# Editing a minibinder against an SRPBCC family protein

The target is a bacterial SRPBCC family protein.

Target sequence: MPSYEVFIDIQAPPDLIWPVLSDVVAWPDWLPTVTSVQPLQGRSLKLGSRYTVKQPKLRPATWVVTELVPLQRFTWQAQSPGLLMVAEHSVEVNSATSSRARLRFSFTGLLGVPFSWLYRSITKSYLAQEATSLQRKVEDKA

Starting binder: QKKITKEEEEEFRKRARPIIKKIFERDKNGEKLASEEILEFIYDLKKKKNKRLAEIFVELYFEELGKQ

Predicted starting complex, target first:
């Protein structure tokens, strides 16, 4: 099951990171890898919420929130025939002033391997940019 | 990475289109996607490790998705 993952340390507690990470509709404001996030039910992240996400050089996809633990993590998934893409986002405490963010992206299903192979470079690049952008957005507020 | 000719691309498209349509039909019908024919095609595509053939497959996949 092919997957890609990045970790980044952010000099802030989860209380300062989570509001930035979980407000997915605002991602285009600070993430160069996301052009738009259109909510299909409402802005607030909740189980079963759906969002149409546009990204440079990628086809738009609709993501459904499948796991949500406030201040800790959320997962959303995009399903199409033979392909399930899974994006995991989590924040873990290092210390009173430091946290580790983890971003993971998986291609699964019958077609997961061909898609993962074709998109490997852009997936790695986008995950790295997303991690760095989150760190900067959070730390620059301080 | 082996370069492929325009003739090879067209032959691949002729093979790939029915496979993609079958994947979409089985998904729509709630059937298991893994038929012998589909698995053989996907295995062959994976084994060739050819970027251009993978690009063509994905192009045709999204063409079909847009028809749904």
């Amino acid at each position: 099951m092919p997957s890609y993952e990045v970790f980044i340390d952010i000099q802030a507690p989860p209380d300062l990171i989570w509001p930035v990470l979980s407000d997915v509709v605002a991602w285009p404001d600070w993430l160069p890898t996301v052009t738009s996030v259109q909510p299909l039910q409402g802005r607030s992240l909740k189980l079963g919420s759906r969002y149409t996400v546009k990204q440079p050089k990628l086809r738009p996809a609709t993501w459904v929130v499948t796991e949500l633990v406030p201040l800790q993590r959320f997962t959303w998934q995009a399903q199409s025939p033979g392909l399930l893409m899974v994006a995991e986002h989590s924040v873990e405490v290092n210390s009173a002033t430091s946290s580790r963010a983890r971003l993971r992206f998986s291609f699964t299903g019958l077609l997961g391997v061909p898609f993962s192979w074709l998109y490997r470079s852009i997936t790695k690049s986008y995950l790295a940019q997303e991690a760095t952008s989150l760190q900067r957005k959070v730390e620059d507020k301080a | 990475q082996k370069k492929i000719t325009k003739e090879e691309e067209e032959e691949f498209r002729k093979r790939a289109r029915p496979i993609i349509k079958k994947i979409f039909e089985r998904d729509k019908n709630g059937e298991k996607l893994a038929s012998e024919e589909i698995l053989e095609f996907i295995y062959d595509l994976k084994k060739k490790k050819n970027k251009r053939l993978a690009e063509i497959f994905v192009e045709l996949y999204f063409e079909e998705l847009g028809k749904q």

All structures and binding outcomes here are computer predictions, not laboratory measurements.

## 1. Y61M

Would Y61M help or hurt the starting binder's interaction with the target?

Result: It is predicted to hurt badly, so the starting design remains the running best. Tyr61, on binder helix 3, hydrogen-bonds to the target's Ser80 and Pro81 backbone and rests against Pro81, Leu111 and Phe115. Methionine has neither the ring nor the hydroxyl, which may explain the loss, though the mutant cannot be placed reliably on the target.

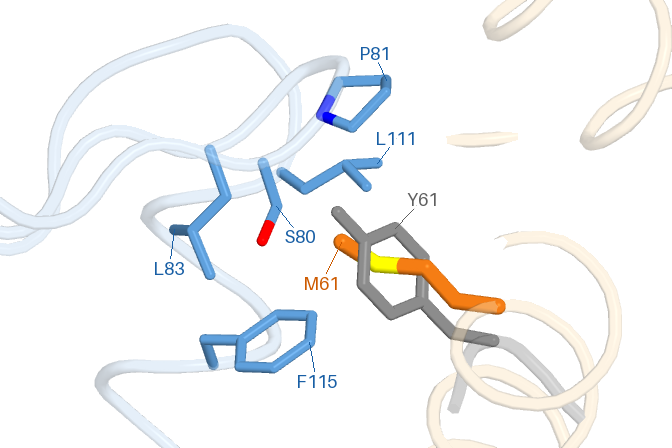
Y61M, with the old side chain in gray, the new one in orange, and target residues including Ser80, Pro81 and Phe115 in blue. Here and below, any dashes link polar atoms that lie close in one sampled model; the text follows the consensus of the predictions, so the two can differ.

## 2. I23V

Claim: the I23V mutant and the running best bind the target about equally. True or false?

Result: False; the mutant is predicted to bind worse. Ile23, on binder helix 1, touches the target's Pro81 and Leu110. The smaller valine keeps both and adds Leu111, while binder Ala34 and Ile42 pick up target Leu110 and Pro114, respectively. These contacts do not explain the decline.

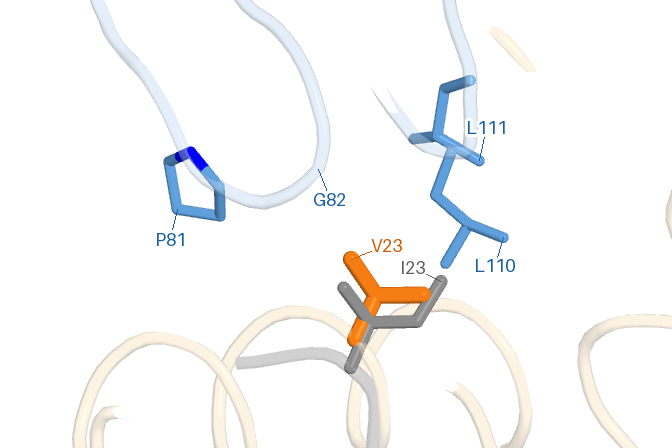
I23V beside target Pro81, Leu110 and Leu111.

## 3. D27T

In the computational model, does D27T tighten or loosen the complex?

Result: Neither; modelled binding is about the same, and the edit is not kept. Asp27, on binder helix 1, lies against target Pro81, as does threonine. Binder Ile23 also gains target Leu111. The contact with proline seems not to need a negative charge.

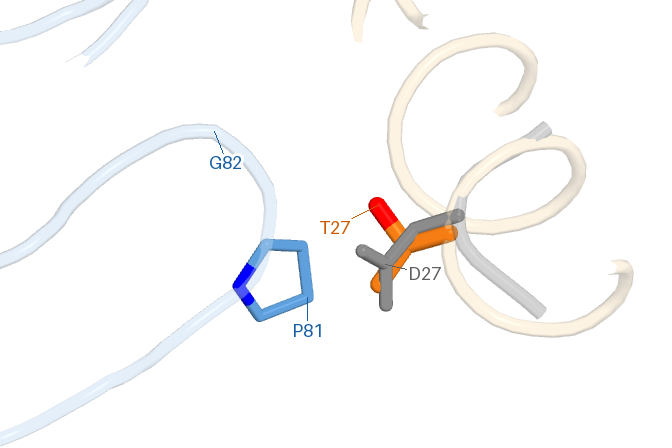
D27T with target Pro81 and Gly82.

## 4. K46I

Is the K46I mutant an improvement over the running best for binding the target?

Result: Yes, a predicted improvement, and K46I is carried forward. Lys46, on binder helix 2, meets only Val113 of the target, whereas isoleucine reaches both Val113 and Pro114. A branched hydrocarbon probably suits these nonpolar helix residues better than a flexible, charged side chain does.

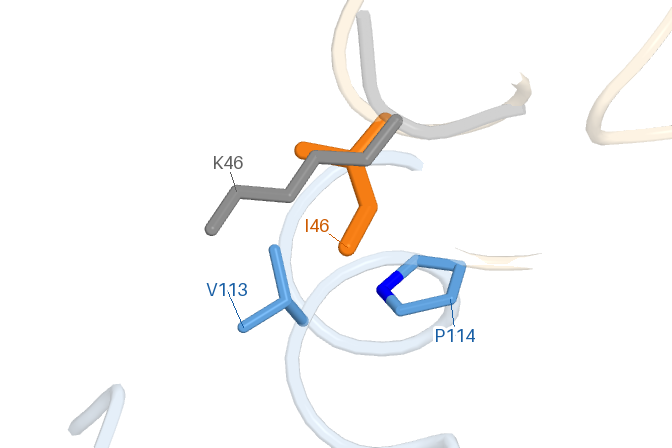
K46I next to target Val113 and Pro114.

## 5. I42R

Is the I42R mutant worth pursuing for binding?

Result: Not for binding, which is predicted to stay level, so Ile42 remains. In the running best, this binder helix 2 residue contacts target Leu111. Arginine instead lies along target Leu110 and hydrogen-bonds to its backbone, while binder Ile23 takes up the Leu111 contact. The gains may simply offset the loss.

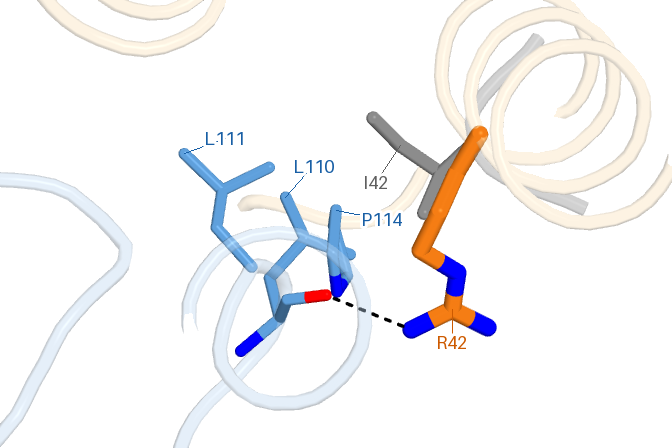
I42R with target Leu110, Leu111 and Pro114.

## 6. L33M

Would L33M help or hurt the interaction with the target?

Result: Neither, really, according to the prediction, and the edit is set aside. Leu33 sits in a binder loop and only grazes the target's Pro81, Gly82 and Leu110. Methionine makes no lasting contact, although binder Ala34 now meets Leu110. Swapping nonpolar residues at this fringe appears to matter little.

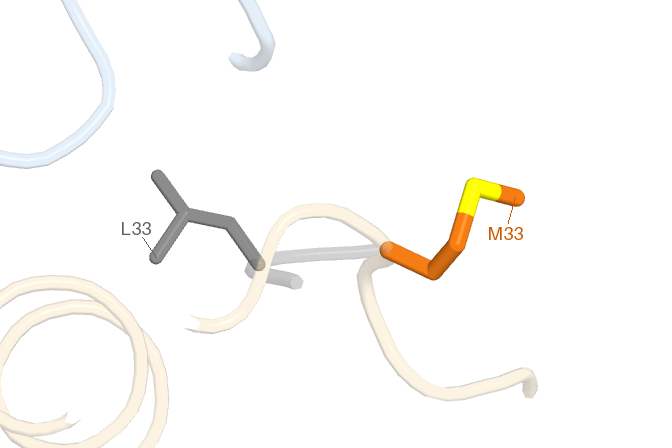
L33M, with the old binder overlaid on the new pose and no target residue near enough to draw.

## 7. L45S

Claim: the L45S mutant binds about as well as the running best. True or false?

Result: False; its computed binding is worse, and Leu45 stays. This leucine on binder helix 2 just brushes target Pro114. Serine has no stable contact, and neighboring binder Ile46 loses Pro114 too. Leucine may support that neighbor's packing, or the helix itself, better than a small polar residue can.

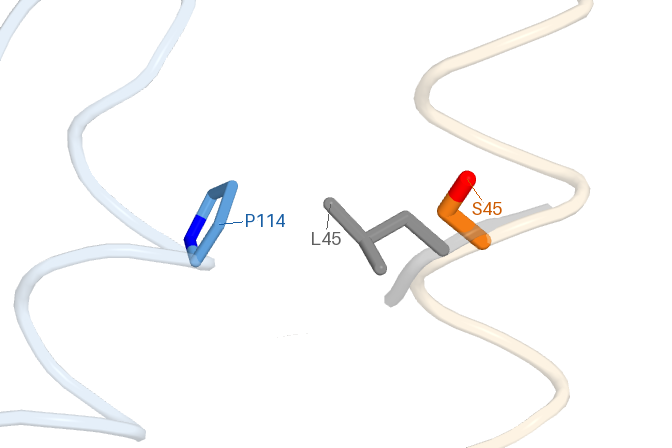
L45S near target Pro114.

## 8. V58W

In the model, does V58W tighten or loosen the complex with the target?

Result: It loosens the modelled complex and is dropped. Val58, on binder helix 3, sits by the target's Phe115 and Leu118. Tryptophan touches these plus Leu111 and Pro114, and binder Ile23 gains Leu111. However, binder Lys51 loses target Trp117 and binder Tyr61 loses target Phe115, suggesting that the bulky ring disturbs the surrounding fit.

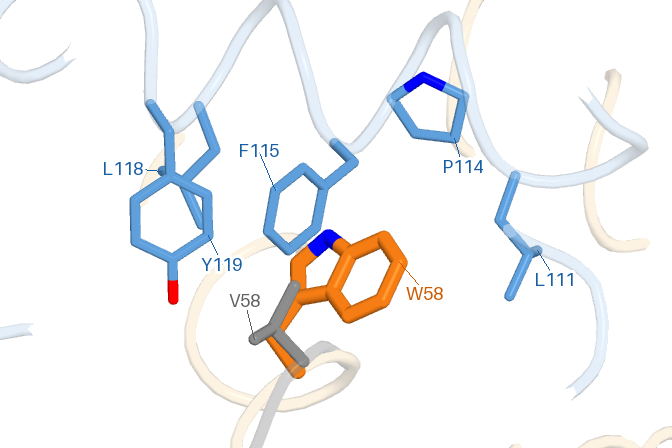
V58W among target Leu111, Pro114, Phe115, Leu118 and Tyr119.

## 9. K49D

Does the K49D mutant improve on the running best?

Result: No, predicted binding takes a step backward, so Lys49 is retained. This binder loop residue leans on target Trp117, and aspartate replaces that packing with a hydrogen bond. Lysine's long chain against the ring may be worth more than a bond for which water competes.

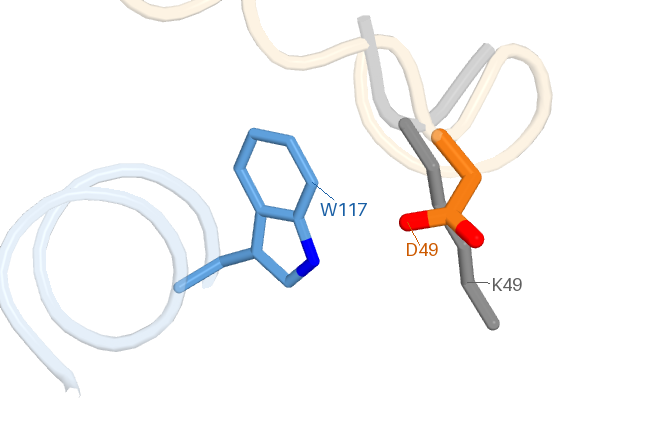
K49D beside target Trp117.

## 10. I38T

Is the I38T mutant worth pursuing for binding?

Result: No, it is predicted to bind far worse. Ile38, on binder helix 2, nestles against Leu110 in a target loop. With threonine, the model finds no dependable binding arrangement, so the new contacts are unknown. A smaller, more polar side chain plausibly undermines an important hydrophobic contact.

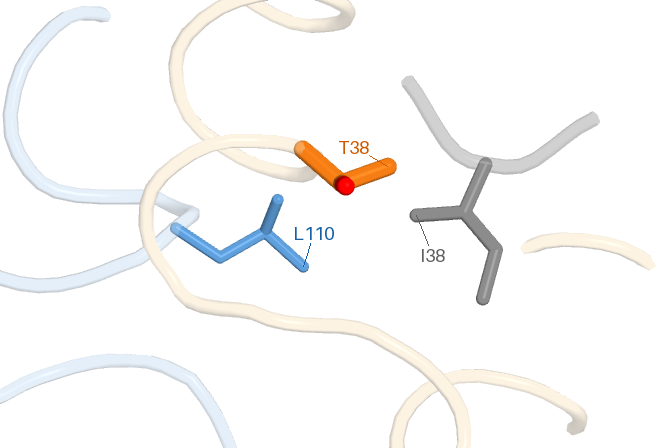
I38T and target Leu110, with the mutant overlaid on the earlier design's pose.

## 11. K51E

Would K51E help or hurt the interaction?

Result: Neither; expected binding hardly moves, and Lys51 stays. Lysine and glutamate both touch target Trp117 from this spot on binder helix 3. Since reversing the charge is tolerated, the contact probably relies on the hydrocarbon portion that both side chains have.

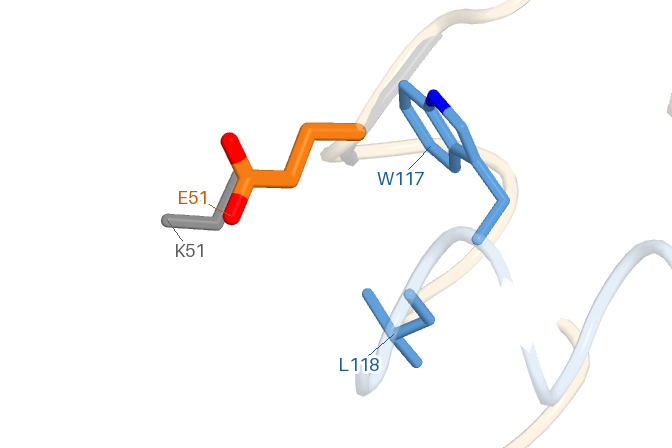
K51E with target Trp117 and Leu118.

## 12. F57Y

Claim: the F57Y mutant and the running best bind about equally. True or false?

Result: False; the model has the mutant binding worse, so Phe57 remains. Either ring contacts target Leu111 from binder helix 3, so the contacts alone do not account for the difference. One possibility is that tyrosine's hydroxyl is costly to bury in nonpolar surroundings.

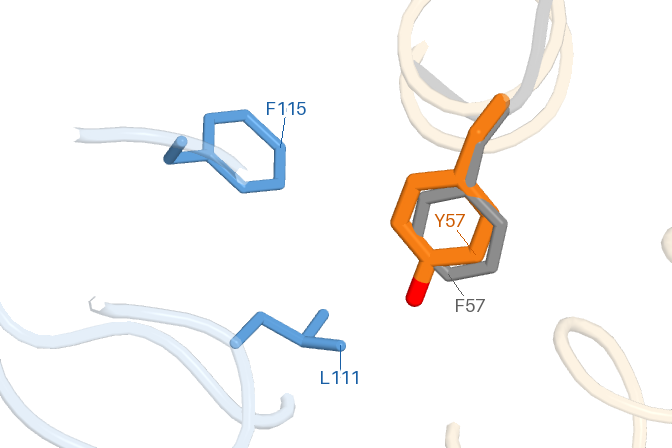
F57Y next to target Leu111 and Phe115.

## 13. Y61R

Does Y61R tighten or loosen the modelled complex?

Result: It loosens the modelled complex greatly and is discarded. From binder helix 3, arginine keeps tyrosine's hydrogen bonds to target Ser80 and the Pro81 backbone, along with its contacts to Leu111 and Phe115. Packing against Pro81 disappears, however, and binder Lys51 and Phe62 lose target Trp117 and Phe115, respectively. Together with Y61M, this suggests that the site needs the aromatic ring's shape, and that hydrogen bonds alone are insufficient.

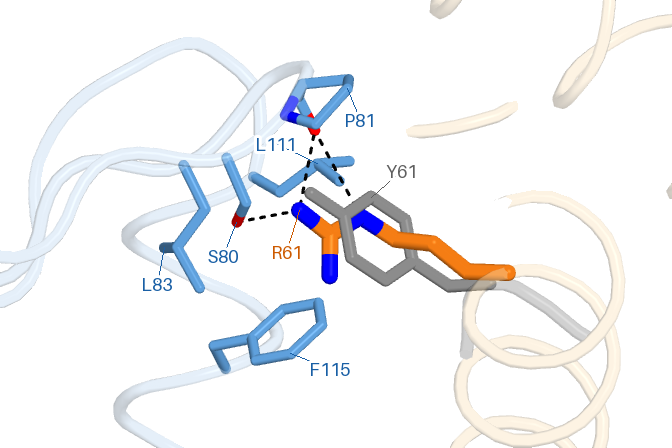
Y61R among target Ser80, Pro81, Leu111 and Phe115.

## 14. I46V

Is the I46V mutant an improvement over the running best?

Result: No, its predicted binding is on par, and Ile46 stays. Valine reaches the same target residues, Val113 and Pro114, from binder helix 2. Either branched nonpolar side chain seems sufficient to cover this patch.

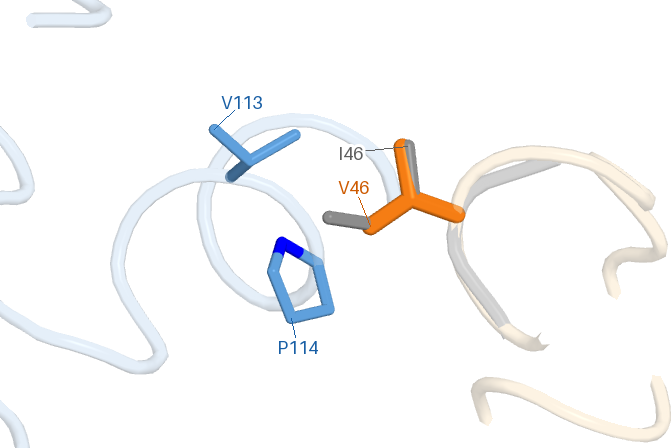
I46V beside target Val113 and Pro114.

## 15. E55Q

Is the E55Q mutant worth pursuing?

Result: Not for binding, which is computed to be much the same. Glu55, on binder helix 3, rests against target Leu118, and glutamine preserves that contact. The two have similar shapes, so the charge appears to contribute little here.

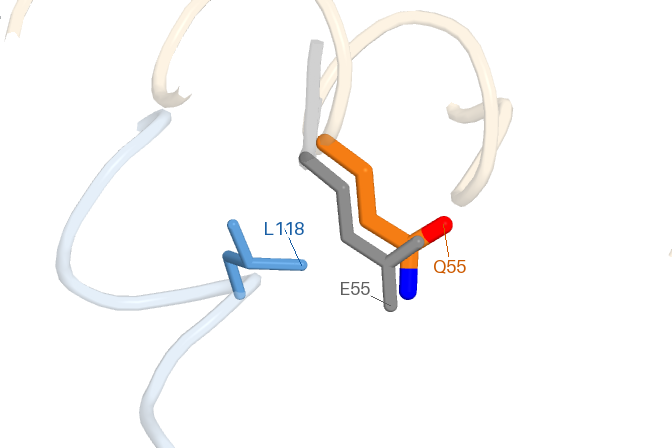
E55Q with target Leu118.

## 16. F62R

Would F62R help or hurt the interaction with the target?

Result: It hurts predicted binding and is not kept. Phe62, on binder helix 3, lies against the target's Arg59 and Phe115. Arginine gives up that packing and brings its positive charge close to Arg59. Repulsion and lost packing probably outweigh a new contact between binder Ala34 and target Leu110.

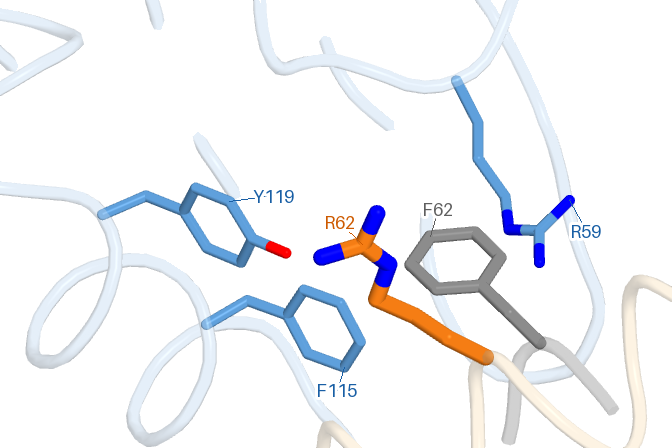
F62R near target Arg59, Phe115 and Tyr119.

## 17. R17K

Claim: the R17K mutant and the running best bind the target about equally. True or false?

Result: True, about equally in the prediction, and Arg17 stays. Neither side chain makes a persistent target contact from this position on binder helix 1. The edit also preserves the positive charge, so it likely changes little that the target encounters.

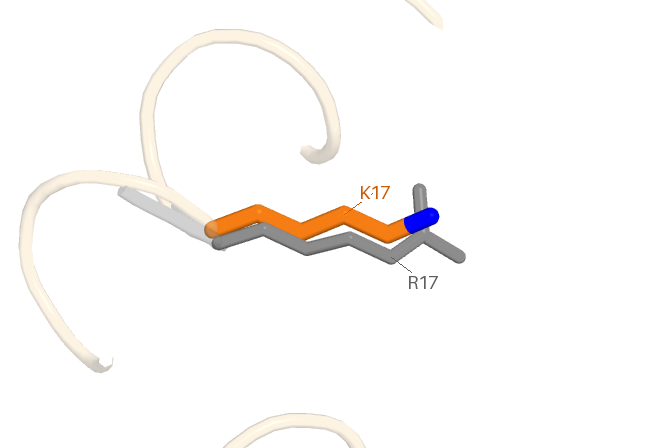
R17K, with no target residue close enough to be shown.

## 18. A54I

In the computational model, does A54I tighten or loosen the complex?

Result: It tightens the modelled complex, and A54I joins K46I in the running best. Ala54, on binder helix 3, touches the target's Trp117 and Leu118. Isoleucine keeps both and extends to Pro114, probably filling nonpolar space that alanine's methyl group leaves open.

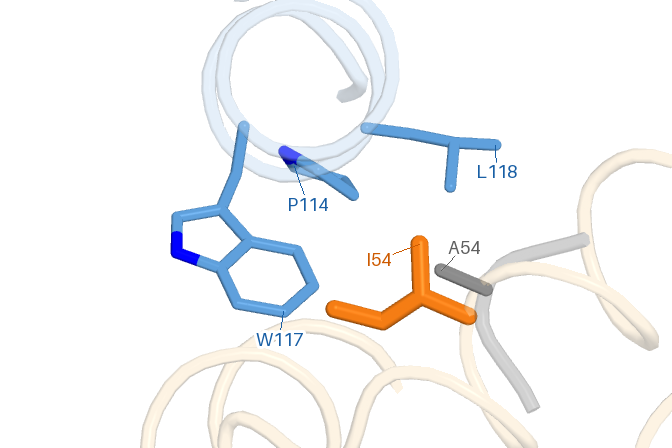
A54I among target Pro114, Trp117 and Leu118.

## 19. V58L

Is the V58L mutant an improvement over the running best?

Result: No, it is a step backward in predicted binding, so Val58 remains. Both residues contact target Phe115 and Leu118 from binder helix 3, and binder Lys51 gains Leu118, so no lost contact explains the result. Because tryptophan also fares worse, the site may prefer valine's compact shape.

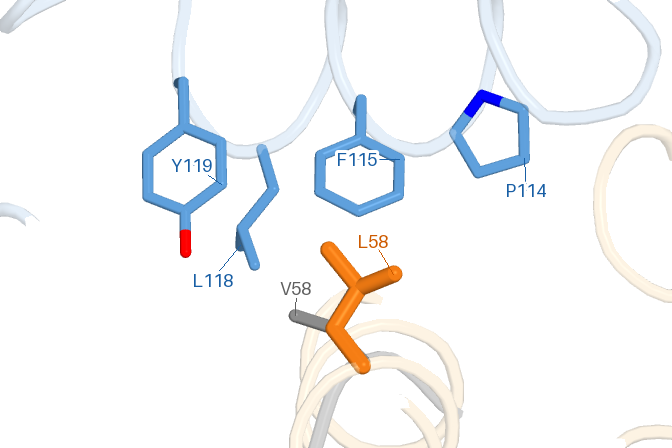
V58L with target Pro114, Phe115, Leu118 and Tyr119.

## The final design

The best design overall is K46I+A54I. It is predicted to bind better than the starting design, and its interface is modelled with confidence.

Final binder: QKKITKEEEEEFRKRARPIIKKIFERDKNGEKLASEEILEFIYDLIKKKNKRLIEIFVELYFEELGKQ

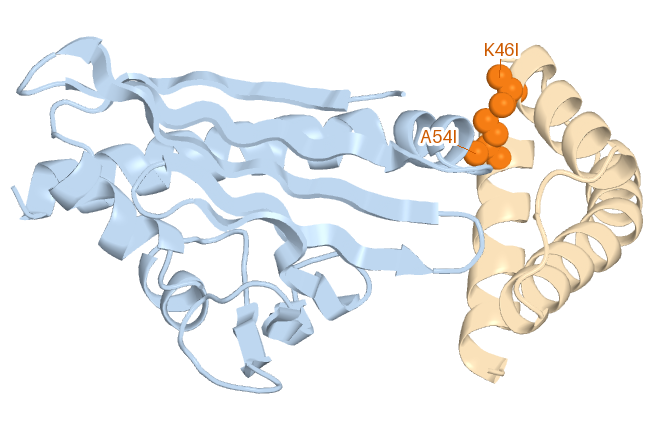
The whole final complex, with the target in pale blue, the binder in pale orange and the K46I+A54I side chains as orange spheres.

## What this target wants from a binder

The predictions favor a largely nonpolar binder face covering the target's Pro81, its Leu110 and Leu111 loop, and the helical stretch from Val113 to Leu118. The largest predicted losses come at binder Tyr61 and Ile38. Tyrosine combines ring packing with hydrogen bonds to target Ser80 and the Pro81 backbone, while isoleucine gives target Leu110 a hydrophobic partner.

Both predicted gains come from branched hydrocarbons that reach target Pro114: isoleucine at binder position 54, and isoleucine at 46, where valine does about as well. Around them, the model favors keeping binder Ile23, Leu45, Phe57 and Phe62 for nonpolar packing, a compact Val58, and Lys49 against target Trp117. Binder positions 17, 27, 33, 42, 51 and 55 each tolerate the one replacement tried, without predicted benefit.

On the binder, the predictions argue against small polar residues at 38 and 45, a shorter side chain at 23, aspartate at 49, a hydroxyl at 57, extra bulk at 58, loss of the ring at 61, and positive charge at 62 beside target Arg59. An added contact or hydrogen bond does not by itself improve predicted binding; the favored edits extend nonpolar packing while preserving the contacts already in place.